Side-chain replacements in a nanobody against an Asp23/Gls24 family protein

The target was the Asp23/Gls24 family envelope stress response protein from [Eubacterium] infirmum.

Target sequence: MSNESKHGDVHLSNDFIAICIASCVRTIEGVVDFDDSLPQNLSINMLRREAKASRGVKLYRKNDCLGIDLYIIVSYGVQIPQLAWHIQRTVKTYVKEIIGINTEEINVHVQGVRILGENL

Starting nanobody, numbered sequentially rather than by an antibody scheme: QVQLQESGGGLVQAGGSLRLSCAASGSIFVVFDMGWYRQAPGKEREFVATIGIDGYARYADSVKGRFTISRDNAKNTVYLQMNSLKPEDTAVYYCAVKALSRSNIAEPLDYWGQGTQVTVSS

Predicted structure:
């Protein structure tokens, strides 16, 4: 699936794009982490730590644009619709400005909730 | 490695204005959140303002309407325009960012500046 970018000048593979997206999402307040019960995103060209780092991010193509599924665990008490909107905006901006790819869909799948403050 | 350099602090009379700048440099892949915090003598460091990569800004209640945060993504620089300054705004102002270094694009880290003094006299 590498080299599926439109316009031909993006040098990052889909695997590395998934790592970049995962790193972005983990910076967002209210997101605890990705659902680590999901299979790793393994490929021939991906290091093991990169496969773990991208777990919970699935990429697909729709109408010549990038589609993104995100499977996350959120903090208890967050307003999920507002968080999801913020995630979508942030990821869309990051992917467009840093990677140079337009996104069609960014689907946020909330897989669970964790009580705030216990892990620091 | 990422380094932050604040500038623009100083002494100003109450009611005056200052503009702080903070540039991130070094081995940067991307800067996500950028923000400002402050610490007055004998007090804990407190949140002032933050701005995301998408330009969405948030402010502490004590500064809303007087301070404006902005960023230039091409320069990895964040600004804080501080208007209608009060003696209570006197503090060391710290820049902070959450960023990915080029050496590890999988792990965002928090980086802090050395701080710049803002003093507001009566």
């Amino acid at each position: 699936m590498s080299n599926e970018s439109k316009h031909g000048d993006v040098h990052l593979s889909n695997d590395f794009i998934a790592i970049c997206i995962a790193s972005c999402v983990r910076t967002i307040e209210g997101v605890v982490d990705f659902d680590d019960s999901l299979p790793q995103n393994l490929s021939i060209n991906m290091l093991r730590r990169e496969a773990k780092a991208s777990r919970g991010v699935k990429l697909y193509r729709k109408n010549d644009c990038l589609g993104i599924d995100l499977y996350i665990i959120v903090s208890y008490g967050v307003q999920i619709p507002q968080l999801a909107w913020h995630i979508q905006r942030t990821v869309k901006t990051y992917v467009k400005e840093i990677i140079g790819i337009n996104t069609e869909e960014i689907n946020v799948h909330v897989q669970g909730v964790r009580i705030l403050g216990e892990n620091l | 490695q990422v380094q932050l350099q604040e500038s623009g602090g100083g002494l100003v009379q109450a009611g005056g204005s200052l503009r702080l700048s903070c540039a991130a440099s070094g081995s940067i892949f991307v800067v996500f959140d950028m923000g400002w915090y402050r610490q007055a003598p004998g007090k804990e460091r407190e949140f002032v303002a933050t701005i995301g990569i998408d330009g969405y800004a948030r402010y502490a209640d004590s500064v809303k309407g007087r301070f404006t945060i902005s960023r230039d993504n091409a320069k990895n620089t964040v600004y804080l325009q501080m208007n209608s300054l009060k003696p209570e705004d006197t503090a060391v102002y710290y820049c902070a960012v959450k960023a990915l270094s080029r050496s590890n694009i999988a792990e965002p880290l928090d980086y802090w500046g050395q701080g710049t003094q803002v003093t507001v006299s009566s």

Every structure and every effect on binding described here came from computation, and none was measured.

The first candidate carried Ile105→Tyr/Pro108→Ser in the nanobody's CDR3 and was predicted to bind worse than the starting design. Ile105 had rested against target Phe16 and Ile19, with a backbone hydrogen bond to target Ser23, while Pro108 lay against target Ser23 and Thr27. The candidate could not be placed reliably, so its new contacts were unknown. A bulkier side chain at 105 or the loss of proline's rigidity may have disturbed the loop.

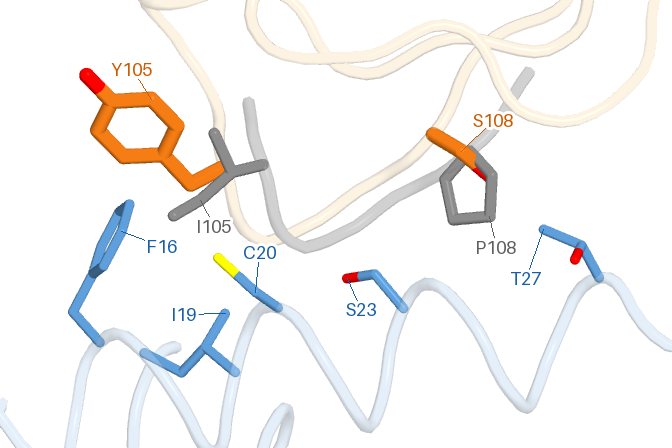
Ile105→Tyr/Pro108→Ser near target Phe16, Ile19, Ser23 and Thr27, with old side chains in gray, new ones in orange and target residues in blue. In every panel, a dashed line is a polar contact in that particular model; only those that persist from model to model count as bonds in the text.

With Phe32→Ile in CDR1, predicted binding was weaker than for the starting design. The phenyl ring had spanned target Ser23, Cys24, Thr27 and Tyr94. The smaller isoleucine may have covered this helical surface less well, although no dependable model of the complex emerged to show it.

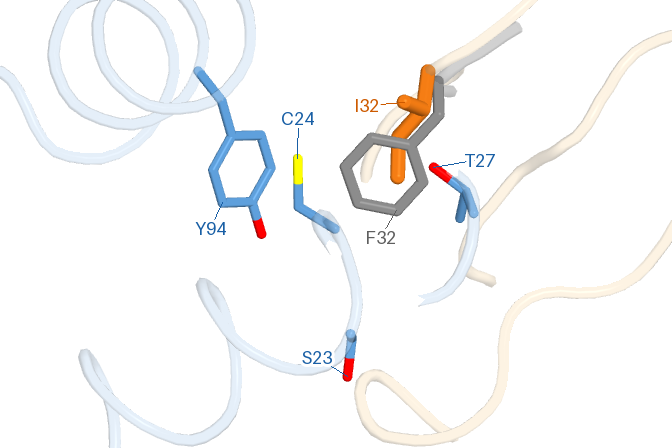
Phe32→Ile beside target Ser23, Cys24, Thr27 and Tyr94.

Tyr56→Val in CDR2 decreased predicted affinity, and the starting design was again kept. Tyr56 had only grazed target Arg89, and the valine candidate's position on the target was uncertain, so the contacts did not explain the loss.

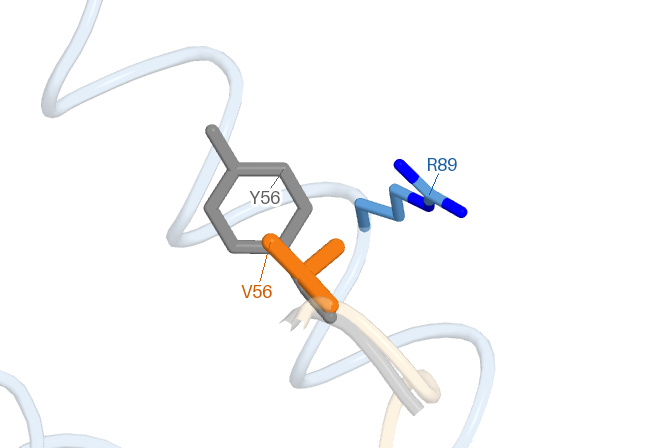
Tyr56→Val near target Arg89.

Val30→Ser in CDR1 was predicted to stabilize the complex, and this candidate became the best design so far. Valine had lain against target Tyr94 and Ile98. Serine kept both contacts and added a hydrogen bond to Tyr94. A tyrosine offers a polar hydroxyl as well as a nonpolar ring, which probably made a small hydrogen-bonding neighbor the better match.

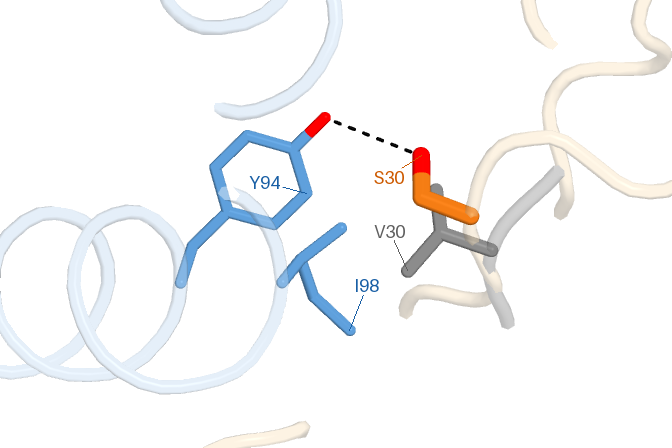
Val30→Ser beside target Tyr94 and Ile98.

Made on the Ser30 design, Phe32→Ser/Ile105→Tyr was predicted to bind far worse. No reliable binding geometry was found. The replacements altered two hydrophobic contacts at once, one around target Cys24 and Tyr94 and the other at target Phe16 and Ile19. Tyr105 had now appeared in two inferior candidates, but never alone, so its share of the loss was unclear.

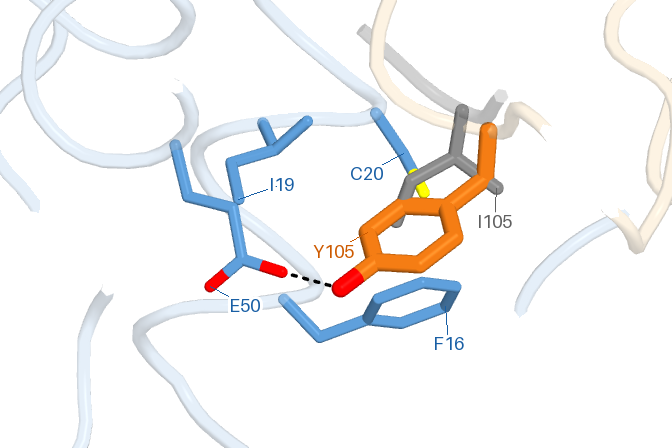
Ile105→Tyr near target Phe16, Ile19, Cys20 and Glu50.

The next candidate, Phe32→Ile/Tyr56→Phe, was superior by the score, and both replacements were carried forward. Ile32 retained the contacts with target Cys24, Thr27 and Tyr94 but gave up Ser23, and nanobody Ile105 gained a contact with target Cys20. Tyr56 had rested on target His86 in the Ser30 design, whereas Phe56 only brushed it. The smaller residue at 32 may have let the loops settle differently. Because Phe32→Ile alone had been unfavorable in the starting design, its effect apparently depended on Ser30 or Phe56, or was outweighed by a gain from Phe56.

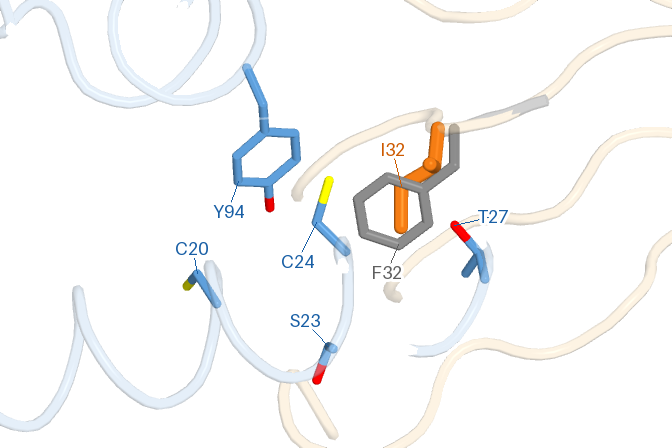
Phe32→Ile among target Cys20, Ser23, Cys24, Thr27 and Tyr94.

Ser30→Val restored the original residue at that position, and predicted binding became much weaker. Valine's side chain cannot form serine's hydrogen bond to target Tyr94. Although this complex could not be modelled with confidence, single replacements in both directions now favored serine, supporting the inference that its hydroxyl mattered.

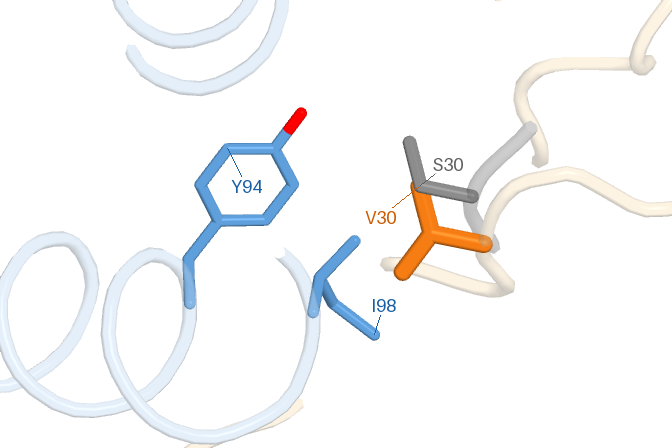
Ser30→Val beside target Tyr94 and Ile98.

In CDR3, Leu100→Gly/Ala106→Gln was predicted to destabilize the complex greatly. Both original residues had engaged target Ser23, Leu100 through packing and Ala106 through a backbone hydrogen bond. Glycine could have removed that packing and loosened the loop, or glutamine could have crowded it. Without a trustworthy structure or separate replacements, these explanations could not be distinguished.

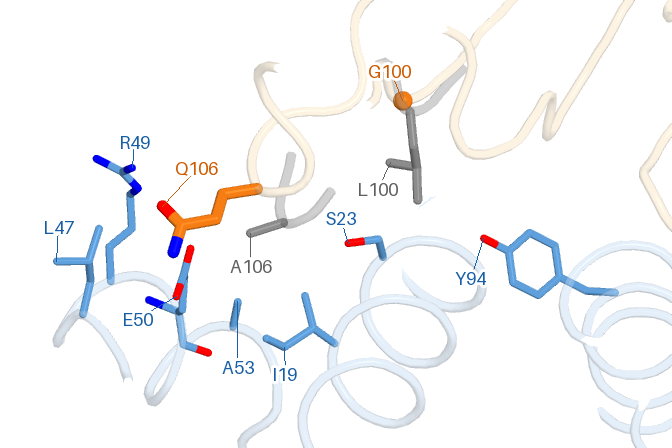
Leu100→Gly/Ala106→Gln laid onto the earlier design's pose, near target Ile19, Ser23, Arg49 and Glu50.

Ala106→Leu on its own sharply decreased predicted affinity. Leucine preserved the backbone hydrogen bond to target Ser23 and reached target Ile19, Arg49 and Glu50, but the neighboring nanobody Ile105 lost its contact with target Cys20. The added bulk may have shifted the loop while setting a nonpolar group against charged residues. New contacts evidently did not guarantee a better interface.

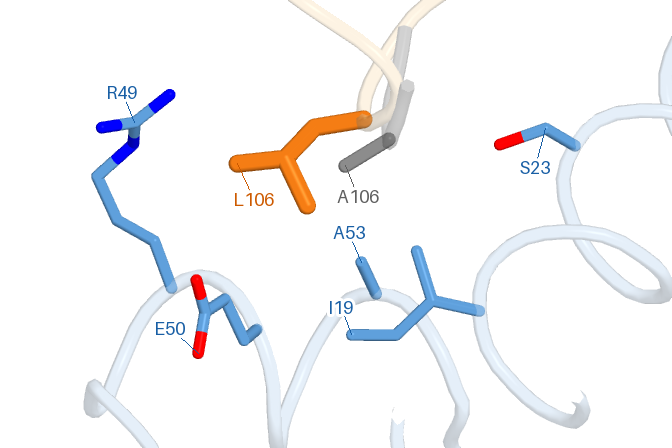
Ala106→Leu among target Ile19, Ser23, Arg49, Glu50 and Ala53.

Asp33→His/Glu107→Arg gave stronger predicted binding, and the pair joined Ser30, Ile32 and Phe56 in the best design so far. In CDR1, Asp33 had scarcely reached target Thr27, whereas His33 lay against it and hydrogen-bonded to both its side chain and its backbone. In CDR3, position 107 made only marginal contact with target Ser23 before and after. The contacts suggested histidine as the main contributor, but neither replacement was tested alone, and the pair also made the nanobody's net charge more positive.

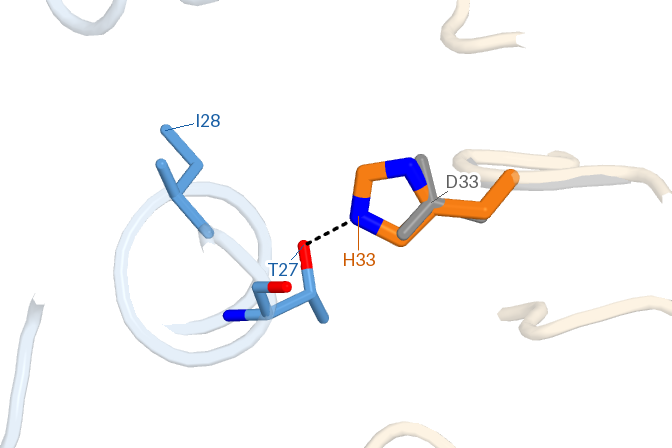
Asp33→His beside target Thr27 and Ile28.

Against this new design, Phe29→Ile/Arg107→His was far inferior by the score. Phe29 in CDR1 had bridged target Phe16, Cys20 and Ile98, of which isoleucine reached only Phe16. Nanobody Ile32 also lost target Tyr94, and nanobody Ile105 lost target Cys20. Since position 107 remained peripheral, the likelier cause was the loss of an aromatic ring that helped seat both loops.

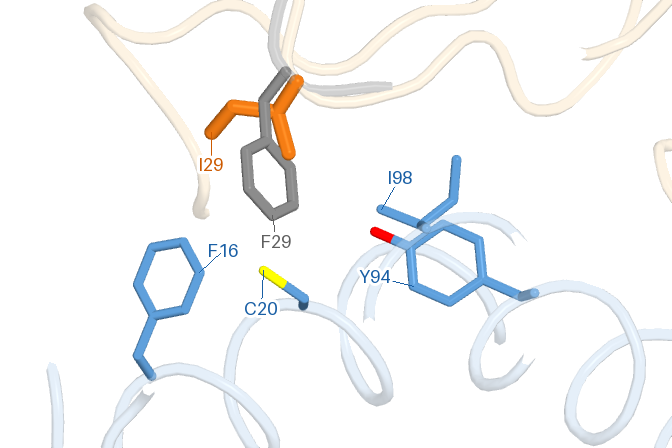
Phe29→Ile among target Phe16, Cys20, Tyr94 and Ile98.

A candidate with Asp54→Pro/Ala106→Ser was predicted to bind much worse. Asp54 in CDR2 had formed a salt bridge with target Arg89 and touched target Thr93, while Ala106 had its backbone hydrogen bond to target Ser23. The new arrangement was unresolved. Proline cannot form a salt bridge and may have distorted CDR2, though serine could also have contributed.

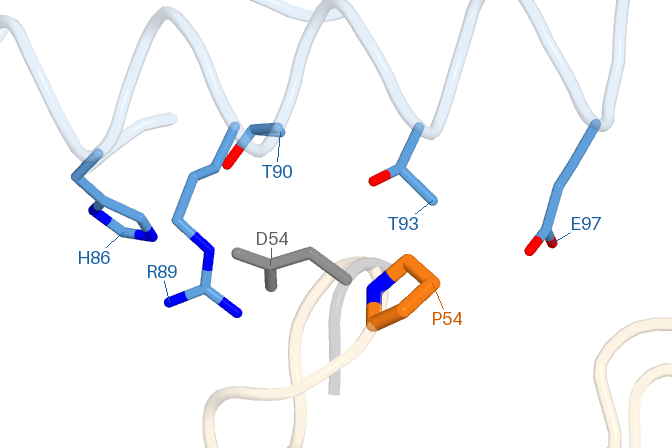
Asp54→Pro laid onto the earlier design's pose, near target His86, Arg89, Thr90 and Thr93.

With Ile32→Val/Lys98→Asn, predicted affinity decreased steeply. Ile32 had fitted against target Cys24, Thr27 and Tyr94, but valine only skimmed them. Likewise, Lys98 in CDR3 had leaned on target Thr27, which asparagine hardly reached. Both side chains were shorter, and together they probably left the surface around Thr27 poorly covered.

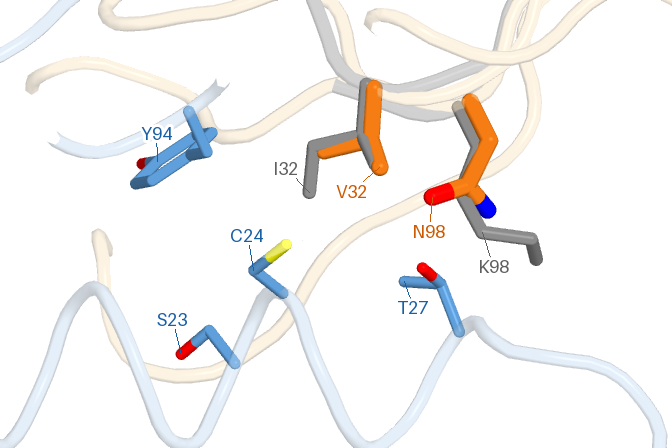
Ile32→Val/Lys98→Asn near target Ser23, Cys24, Thr27 and Tyr94.

Asp54→Thr/Ile105→Pro was predicted to destabilize the complex severely, and it yielded no convincing binding mode. Threonine lacked the charge that had paired with target Arg89. Proline, which has no backbone NH and restricts loop shape, may have disrupted both the hydrogen bond to target Ser23 and the packing against target Phe16, Ile19 and Cys20.

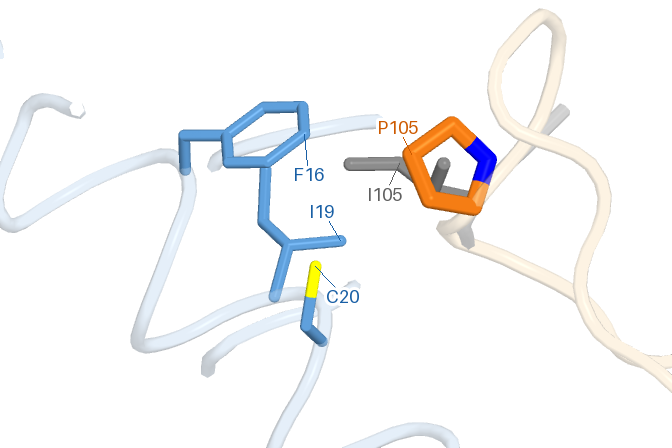
Ile105→Pro laid onto the earlier design's pose, beside target Phe16, Ile19 and Cys20.

For Asp54→Ser/Lys98→Thr, predicted binding was far weaker. The model was too uncertain to assign contacts, but serine could not keep the salt bridge to target Arg89, and threonine may have been too short to reach target Thr27. Every candidate lacking Asp54 or Lys98 had fared poorly, although each carried a second replacement.

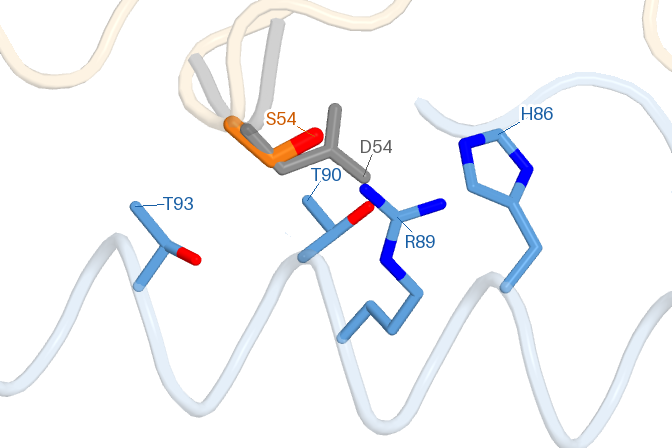
Asp54→Ser laid onto the earlier design's pose, near target His86, Arg89, Thr90 and Thr93.

The best design overall carried Val30→Ser/Phe32→Ile/Asp33→His/Tyr56→Phe/Glu107→Arg. It was predicted to bind far better than the starting nanobody, and its interface was modelled with confidence.

Final sequence: QVQLQESGGGLVQAGGSLRLSCAASGSIFSVIHMGWYRQAPGKEREFVATIGIDGFARYADSVKGRFTISRDNAKNTVYLQMNSLKPEDTAVYYCAVKALSRSNIARPLDYWGQGTQVTVSS

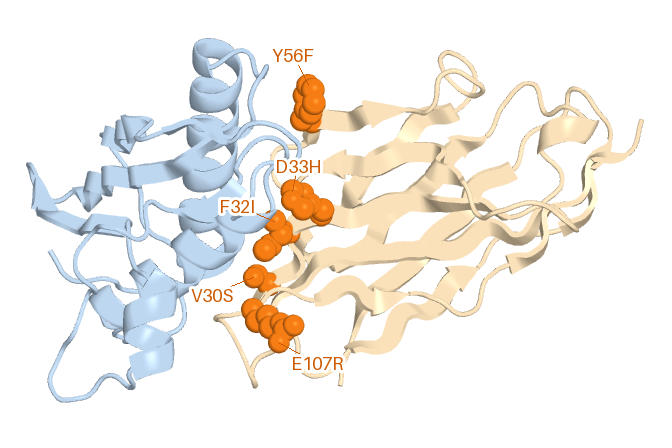
The whole final complex, with the target in pale blue, the nanobody in pale orange and the side chains that differ from the start as orange spheres.

The predictions favored a binder that covered the nonpolar parts of the target's helices and paired with the polar groups among them. In CDR1, this meant an aromatic ring at 29 against target Phe16, Cys20 and Ile98, a small hydroxyl side chain at 30 for target Tyr94, and histidine at 33 for target Thr27, introduced together with Arg107. Isoleucine at 32 suited target Cys24, Thr27 and Tyr94 in the company of Ser30 and Phe56. In CDR2, the favored residues were an acidic one at 54, opposite target Arg89, and an aromatic one at 56. In CDR3, they were isoleucine at 105 against target Phe16, Ile19 and Cys20, a small alanine at 106, and Lys98, Leu100 and Pro108 over target Ser23 and Thr27. Nanobody Ile53, Arg58 and Asn73 also made contacts, including those to target Tyr94, Glu29 and Glu97 respectively, but were never varied.

The clearest things to avoid, each tested alone, were valine at 30 or 56 and leucine at 106. Less directly, the paired replacements argued against shrinking the side chains at 29, 98 or 100, going smaller than isoleucine at 32, removing the charge at 54, or placing tyrosine or proline at 105.